Side-chain preferences of a minibinder against a glutaredoxin domain-containing protein

The surface covered by the binder was formed by loops and adjoining helices of its target, a glutaredoxin domain-containing protein. It included a Cys-Pro-Tyr-Cys motif, a tryptophan, a polar loop bearing threonine and glutamine, and several charged side chains. All structures and binding outcomes described here were computed, and none was measured in an assay.

Target sequence: MAQPQLTLYIGGSCPYCARVTDYLQKNPMKIEIKDVWSDESANKEFLALTGGRTQVPCLKINDSFMHESLDIIEKLKEIQQADIQKE

Starting design: SKRERKTARYFAFMIEQVEQGSLDSREFKNEDDNIIFHAEYMVKNHKKYFKTKEQLKKIVRKAVKSIKNSKSSKVKKAESIILKKIDEIYN

Backbone model:
């Protein structure tokens, strides 16, 4: 299975977002990170995806999205484990 | 200033999440504890830009005024918690 396209939408001062970005610092993987609190075009993209829901962090996986920082971390772990096993 | 506007935007986004009931919530059973945690993190991160608590309090009040539902009880609660946290952190 091909690796999904990942985008993490964050707010730069959000502690829950920091939880996910700290995880990614320790466990690097291919993922775009966009600060929707400081970048207006990223904010527009984010709100279009979610239908107006502002909750951050938000992980986009291909055309779907999910919330809750702890759930996002578990999903990222699952994706990373799947990549390792493809060898 | 540019820094003041950016800090006001960040607090406005945080408060808007509280108003929508959309703070990341898995960790806290009590919404007030969630707001306190978020406020403490943000005040600590923005304190380095503003020498006095009065400066940061002014910015937070400006952020609240920029919110469409600025009179809602959730916004007023979030503002109160943030202002109290500023007092505590600045000493």
């Amino acid at each position: 299975m091909a690796q999904p396209q990942l985008t993490l939408y964050i707010g730069g001062s959000c502690p829950y977002c920091a939880r996910v970005t700290d995880y990614l610092q320790k466990n690097p993987m291919k993922i775009e990170i966009k600060d929707v609190w400081s970048d207006e075009s990223a904010n527009k993209e984010f709100l279009a995806l979610t239908g107006g829901r502002t909750q951050v962090p938000c992980l986009k996986i291909n055309d779907s999205f999910m919330h809750e920082s702890l759930d996002i971390i578990e999903k990222l772990k699952e994706i990373q484990q799947a990549d390792i096993q493809k060898e | 200033s540019k820094r003041e506007r950016k800090t006001a935007r960040y607090f406005a986004f945080m408060i808007e999440q509280v108003e929508q009931g959309s703070l990341d919530s898995r960790e806290f059973k009590n919404e007030d504890d969630n707001i306190i945690f978020h406020a403490e993190y943000m005040v600590k991160n923005h304190k380095k830009y503003f020498k006095t608590k009065e400066q940061l309090k002014k910015i937070v009040r400006k952020a609240v005024k920029s919110i469409k539902n600025s009179k809602s009880s959730k916004v007023k609660k979030a503002e109160s918690i943030i202002l109290k946290k500023i007092d505590e952190i600045y000493n």

The 91-residue minibinder laid its first helix against target Trp37 and Thr54. The following loop reached target Arg19, Glu68, Ser69 and Asp71, and the second helix covered target Ser13 to Tyr16. Each variant was made from the running best, initially this design, and its mutations were carried forward only where stated.

Y10F/F28A left predicted affinity about level. In the first helix, binder Phe10 rested on target Ser13 and Trp37 as tyrosine had, suggesting that the hydroxyl was dispensable here. Binder loop residue 28 only grazed target Tyr16 with either side chain.

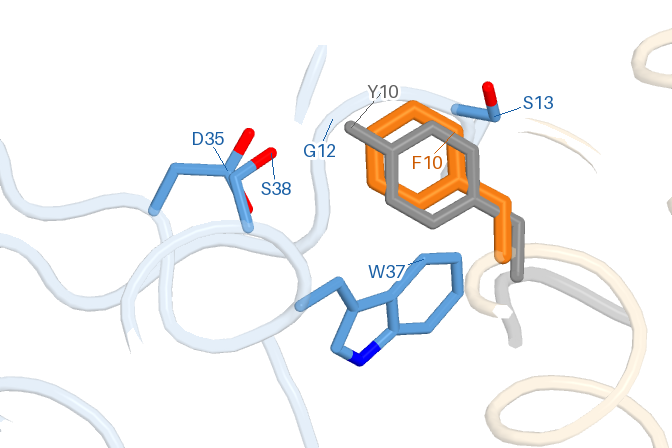
Y10F is shown with the old side chain in gray, the new one in orange and target residues, including Ser13 and Trp37, in blue. Throughout, dashed lines are the polar contacts of just the one model drawn; the description keeps to bonds found in a majority of the models.

With Q20R/D24L, the running best remained the better predicted binder. Binder Gln20 had hydrogen-bonded to target Thr54, and binder Asp24 to target Ser69. A leucine side chain cannot form such bonds, but the variant could not be placed reliably, leaving the cause uncertain.

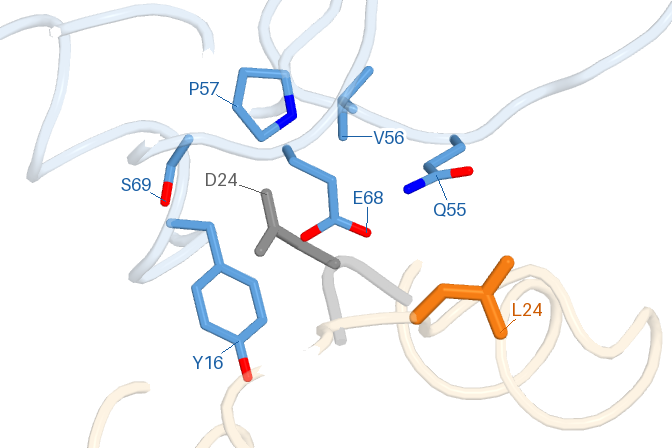
D24L is shown beside target Tyr16, Glu68 and Ser69.

For Q17I/F37W/Y41W, predicted binding suffered. Binder Gln17 had made little contact, whereas Phe37 and Tyr41 of the second helix both lay against target Pro15. Two tryptophans may have crowded that patch, although no dependable pose emerged to show it.

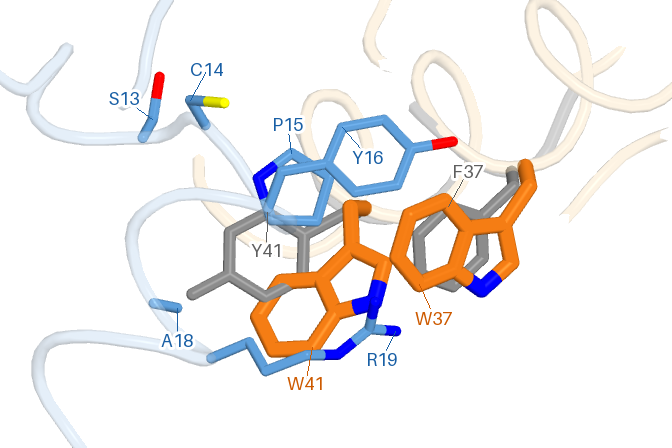
Y41W and F37W are shown with target Ser13, Cys14, Pro15 and Tyr16.

Owing to Y10E/M14R, the modelled complex weakened, and its geometry was uncertain. Binder Tyr10 had lain against target Trp37, with binder Met14 close by. Two charges plausibly made poor neighbours for the largely nonpolar indole ring.

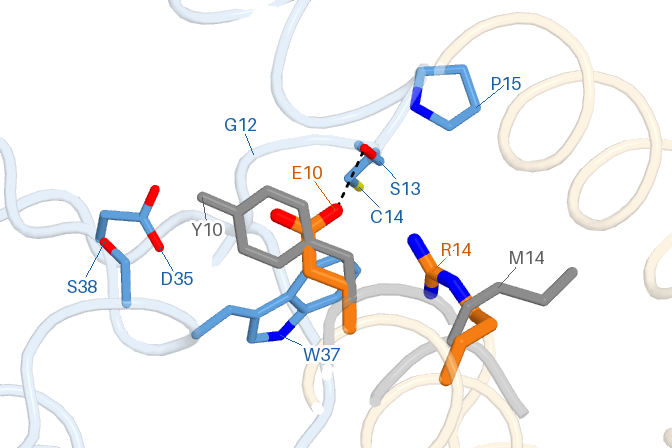
Y10E and M14R are shown near target Ser13, Trp37 and Ser38.

The predicted consequence of R9M/E27S/Y41I was poorer binding. The mutations replaced binder side chains that had hydrogen-bonded to the target Trp37 backbone, paired with target Arg19 and covered target Ser13 to Pro15, respectively. The new contacts could not be established.

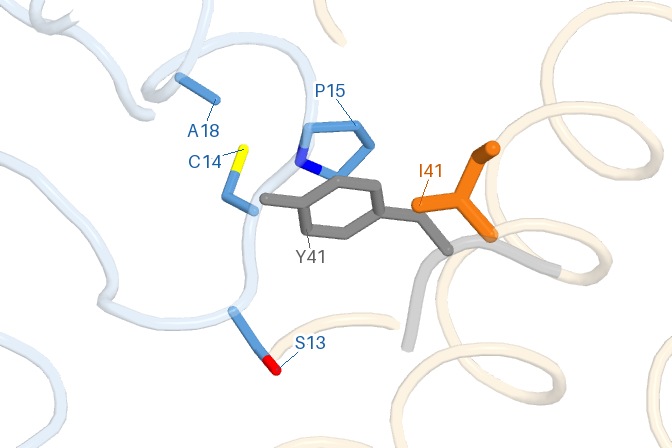
Y41I is shown with target Ser13, Cys14 and Pro15.

As a variant of the running best, R9E/L23K was predicted to be a far weaker binder. It reversed the charge of binder Arg9, the donor to the target Trp37 backbone, and charged a loop position that had only brushed target Gln55. With no trustworthy pose, the size of the loss went unexplained.

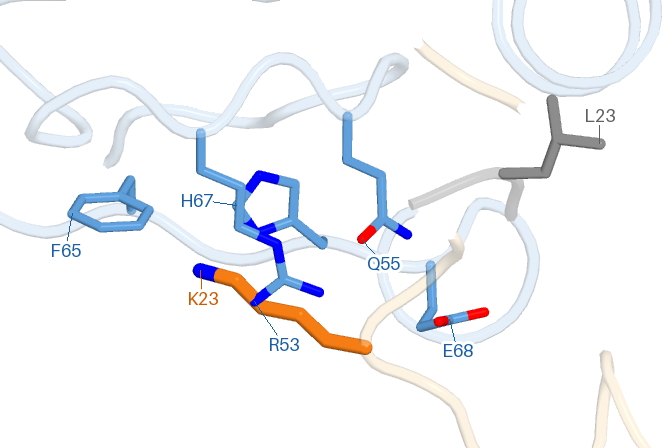
L23K is shown near target Gln55 and Glu68, with the variant laid onto the earlier design's pose.

E27W/H38E lowered predicted affinity. Binder Trp27 lay against target Tyr16 and Arg19 but could not keep the glutamate's salt bridge to the latter. In the second helix, binder His38 had covered target Cys14 to Tyr16, whereas Glu38 reached only Pro15, probably a poor partner for a carboxylate.

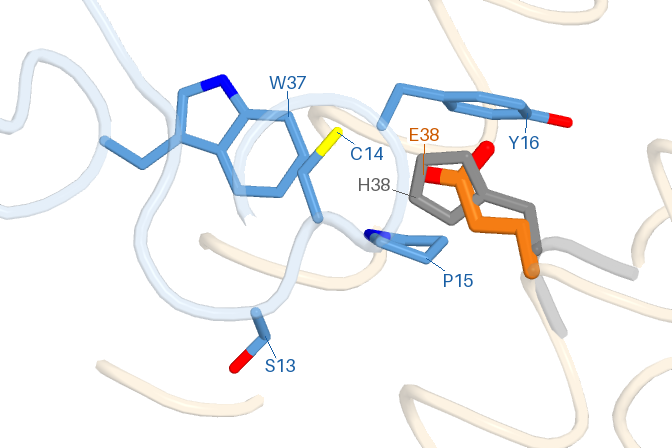
H38E is shown with target Cys14, Pro15 and Tyr16.

With D24E/R26K/N34D, the running best was roughly matched as a predicted binder. These conservative mutations preserved the hydrogen bonds from binder positions 24 and 34 to target Ser69 and Tyr16, respectively, and the salt bridge from binder position 26 to target Asp71, which probably explains the small difference.

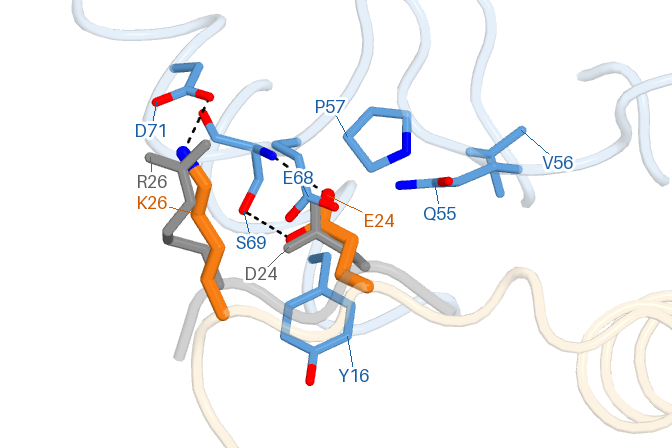
D24E and R26K are shown with target Tyr16, Glu68, Ser69 and Asp71.

For D24E/H38V, predicted binding improved greatly, and the variant became the running best. Binder Asp24 had bonded to target Ser69, whereas Glu24 bonded through its backbone to target Gln55. Binder Val38 gave up the histidine's packing and scarcely reached target Tyr16. The whole binder shifted, bringing its Met14 and Gln17 onto target Trp37 in place of its Arg9 and Tyr10. Since D24E had brought no evident gain in the previous variant, the small nonpolar valine may have allowed better seating, but neither mutation was tested alone.

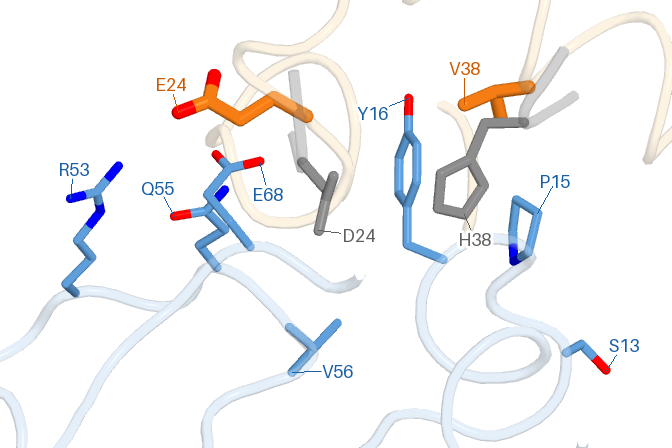
D24E and H38V are shown with target Pro15, Tyr16, Gln55 and Glu68.

Owing to F13M/M14F, the modelled complex strengthened, and both mutations were carried forward. Both first-helix positions touched target Trp37 before and after, so moving the aromatic ring along by one residue may have improved the fit around the indole. The binder shifted again, its Arg9 settling on target Trp37 and its Tyr10 hydrogen-bonding to target Asp35.

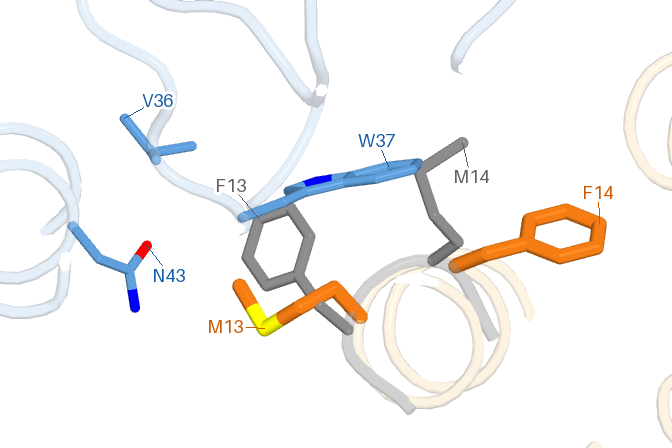
F13M and M14F are shown with target Val36, Trp37 and Asn43, with the old binder laid onto the new pose.

The predicted consequence of E24R/E27S/N45T was much poorer binding. In the running best, binder Glu24 had taken up the hydrogen bonds to target Ser69, and arginine lost them. Binder Ser27 gave up the salt bridge to target Arg19, and Thr45, in the second helix, largely withdrew from target Ser13. Relieving the like-charge approach to target Glu68 apparently did not compensate.

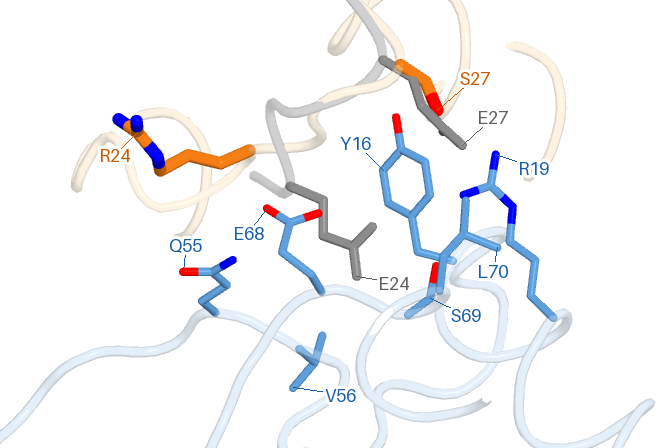
E24R and E27S are shown with target Arg19, Glu68 and Ser69.

As a variant of the running best, Y10I/R26H was a weaker predicted binder. Binder Ile10 still touched target Trp37 but lacked the tyrosine's reach to target Gly12, Asp35 and Ser38. Binder His26, shorter than arginine and mostly uncharged, rested on target Glu68 without bridging to Asp71. Either loss could have contributed.

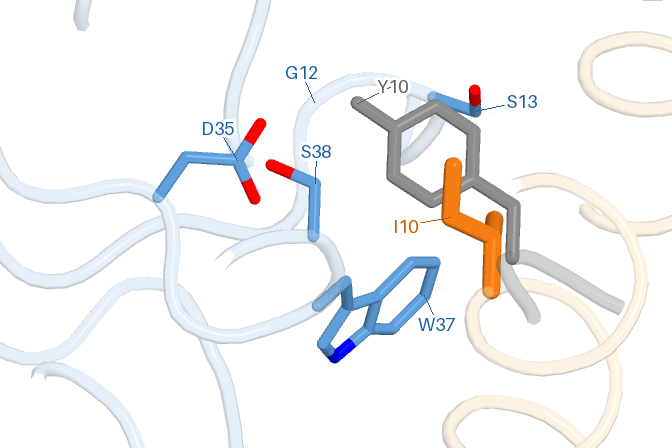
Y10I is shown with target Gly12, Asp35, Trp37 and Ser38.

R9H/S22L reduced predicted affinity. Binder His9 kept the bond to the target Trp37 backbone but lost the arginine's packing there and its salt bridge to target Glu40. In the loop, binder Leu22 replaced a hydrogen bond to target Thr54 with packing. Its bulk may have displaced binder Gln20, which lost its bonds to target Gly52 and Thr54.

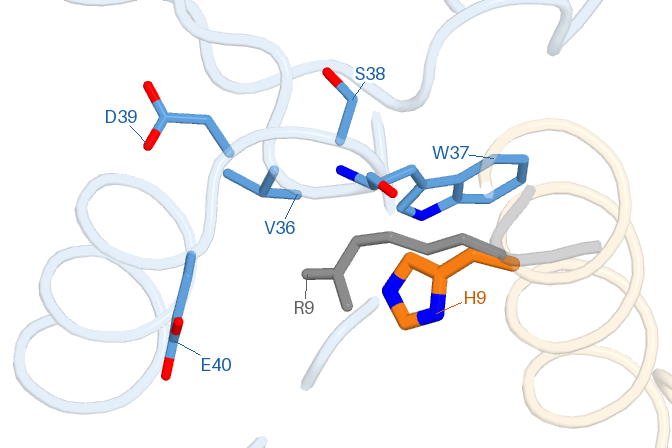
R9H is shown with target Trp37, Ser38 and Glu40.

With M42L/H46L, the running best stayed ahead in predicted binding. In the second helix, binder Met42 had spanned target Ser13 and Trp37, whereas leucine reached only Ser13. Binder His46 had hydrogen-bonded to that serine, and Leu46 made no lasting contact. Reach and polarity seemed to matter more here than hydrophobicity.

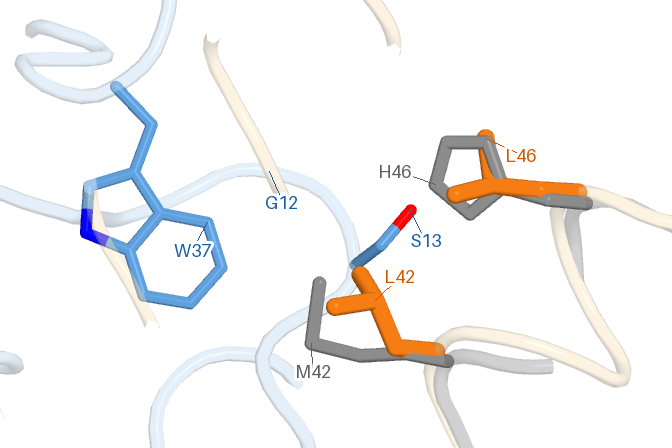
M42L and H46L are shown with target Gly12, Ser13 and Trp37.

For F14V/N34E/Y41N, predicted binding suffered badly. Binder Val14 still met target Trp37, and binder Glu34 still bonded to target Tyr16, but binder Asn41 retained only target Pro15 from the stretch that tyrosine had covered. Binder Gln20 also lost its bonds to the target backbone. Removing two aromatic rings probably reduced the buried surface.

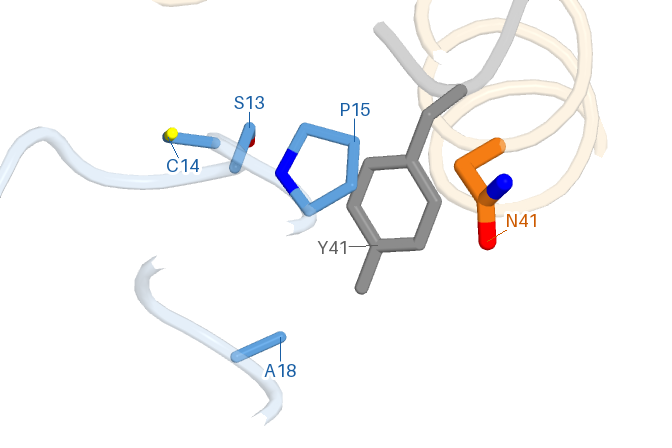
Y41N is shown with target Ser13, Cys14 and Pro15.

Owing to Y10A/M13N, the modelled complex weakened. Binder Ala10 hardly reached target Trp37 and could not bond to target Asp35. Binder Asn13 stayed against the indole, but its amide was presumably a poorer partner than methionine.

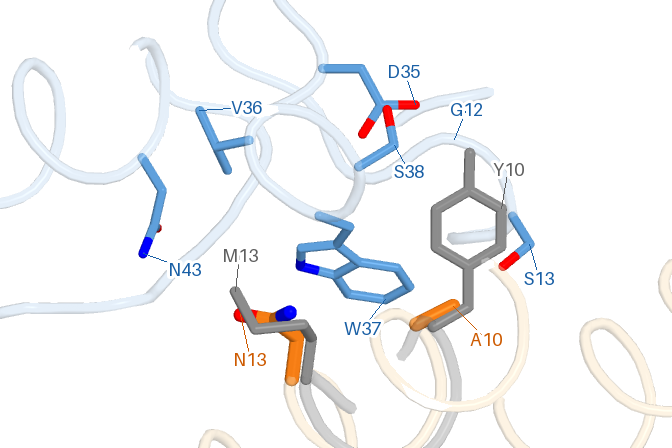
Y10A and M13N are shown with target Asp35, Trp37 and Ser38.

The predicted consequence of F37V/M42V was a large loss of binding. Binder Phe37 had covered target Pro15 and Tyr16, whereas valine held no stable contact, and binder Val42 kept target Ser13 but lost Trp37. Both valines were probably too short, and their branching may also have disfavoured the helix.

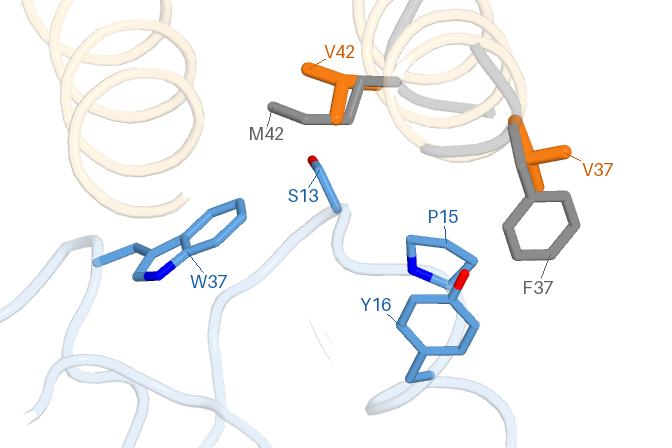
M42V and F37V are shown with target Ser13, Pro15, Tyr16 and Trp37.

Q17V/R26K/N45K raised predicted affinity and became the running best. Binder Val17 lay against target Thr54 without the glutamine's hydrogen bond, perhaps suiting the threonine methyl group. Binder Lys26 kept the salt bridge to target Asp71 and added contact with target Glu68, which also gained a bond from the binder Ser25 backbone. Binder Lys45 touched target Ser13 as asparagine had. The gain could not be assigned to one mutation.

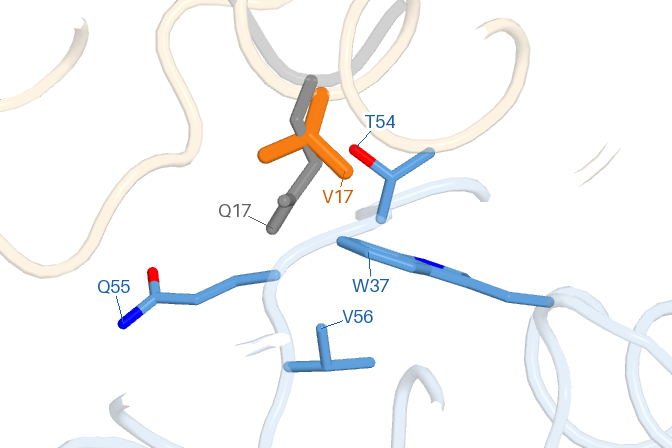
Q17V is shown with target Trp37, Thr54, Gln55 and Val56.

With M13F/V38Y, the running best remained by far the better predicted binder. Binder Val38 by then rested on target Pro15 and Tyr16, and tyrosine extended this to target Cys14 and Trp37. Binder Phe13 kept target Trp37 and added Asn43. However, binder Arg9, Phe14 and Met42 all lost their packing against the tryptophan, suggesting that the added bulk displaced them.

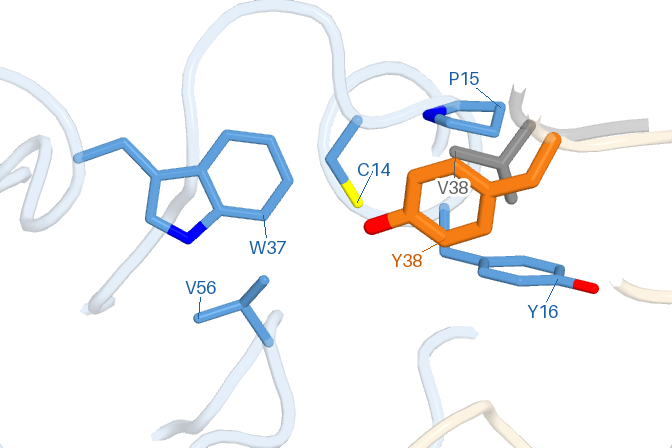
V38Y is shown with target Cys14, Pro15, Tyr16 and Trp37.

The best design overall thus carried F13M/M14F/Q17V/D24E/R26K/H38V/N45K. Its interface was modelled with confidence, and it was predicted to bind far better than the starting design.

Final design: SKRERKTARYFAMFIEVVEQGSLESKEFKNEDDNIIFVAEYMVKKHKKYFKTKEQLKKIVRKAVKSIKNSKSSKVKKAESIILKKIDEIYN

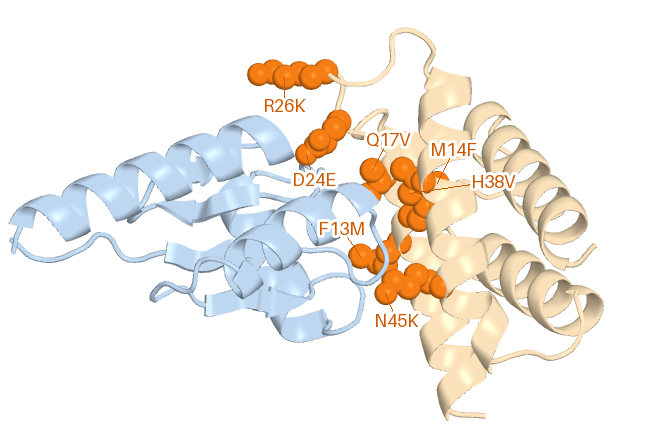
The final complex is shown with the target in pale blue, the binder in pale orange and side chains that differ from the start as orange spheres.

Although mutations were always tested in groups, the predictions favoured a recognisable pattern. Target Trp37 was best surrounded by large, mostly nonpolar binder side chains, namely Tyr10, Met13, Phe14 and Met42, with binder Arg9 bonding to its backbone and pairing with target Glu40. Over target Ser13 to Tyr16, they favoured binder Phe37 and Tyr41, a small nonpolar residue at 38, and hydrogen-bonding side chains at 34 and 46. Beside target Thr54, they favoured binder Val17 with polar Gln20 and Ser22. In the binder loop, they favoured acids at 24 and 27, facing target Ser69 and Arg19, and a positive charge at 26, facing target Asp71. Variants were predicted to fare worse when they removed these polar partners, put charges at binder positions 10 and 14, shrank or enlarged the aromatics at 37 and 41, or included glutamate or tyrosine at 38.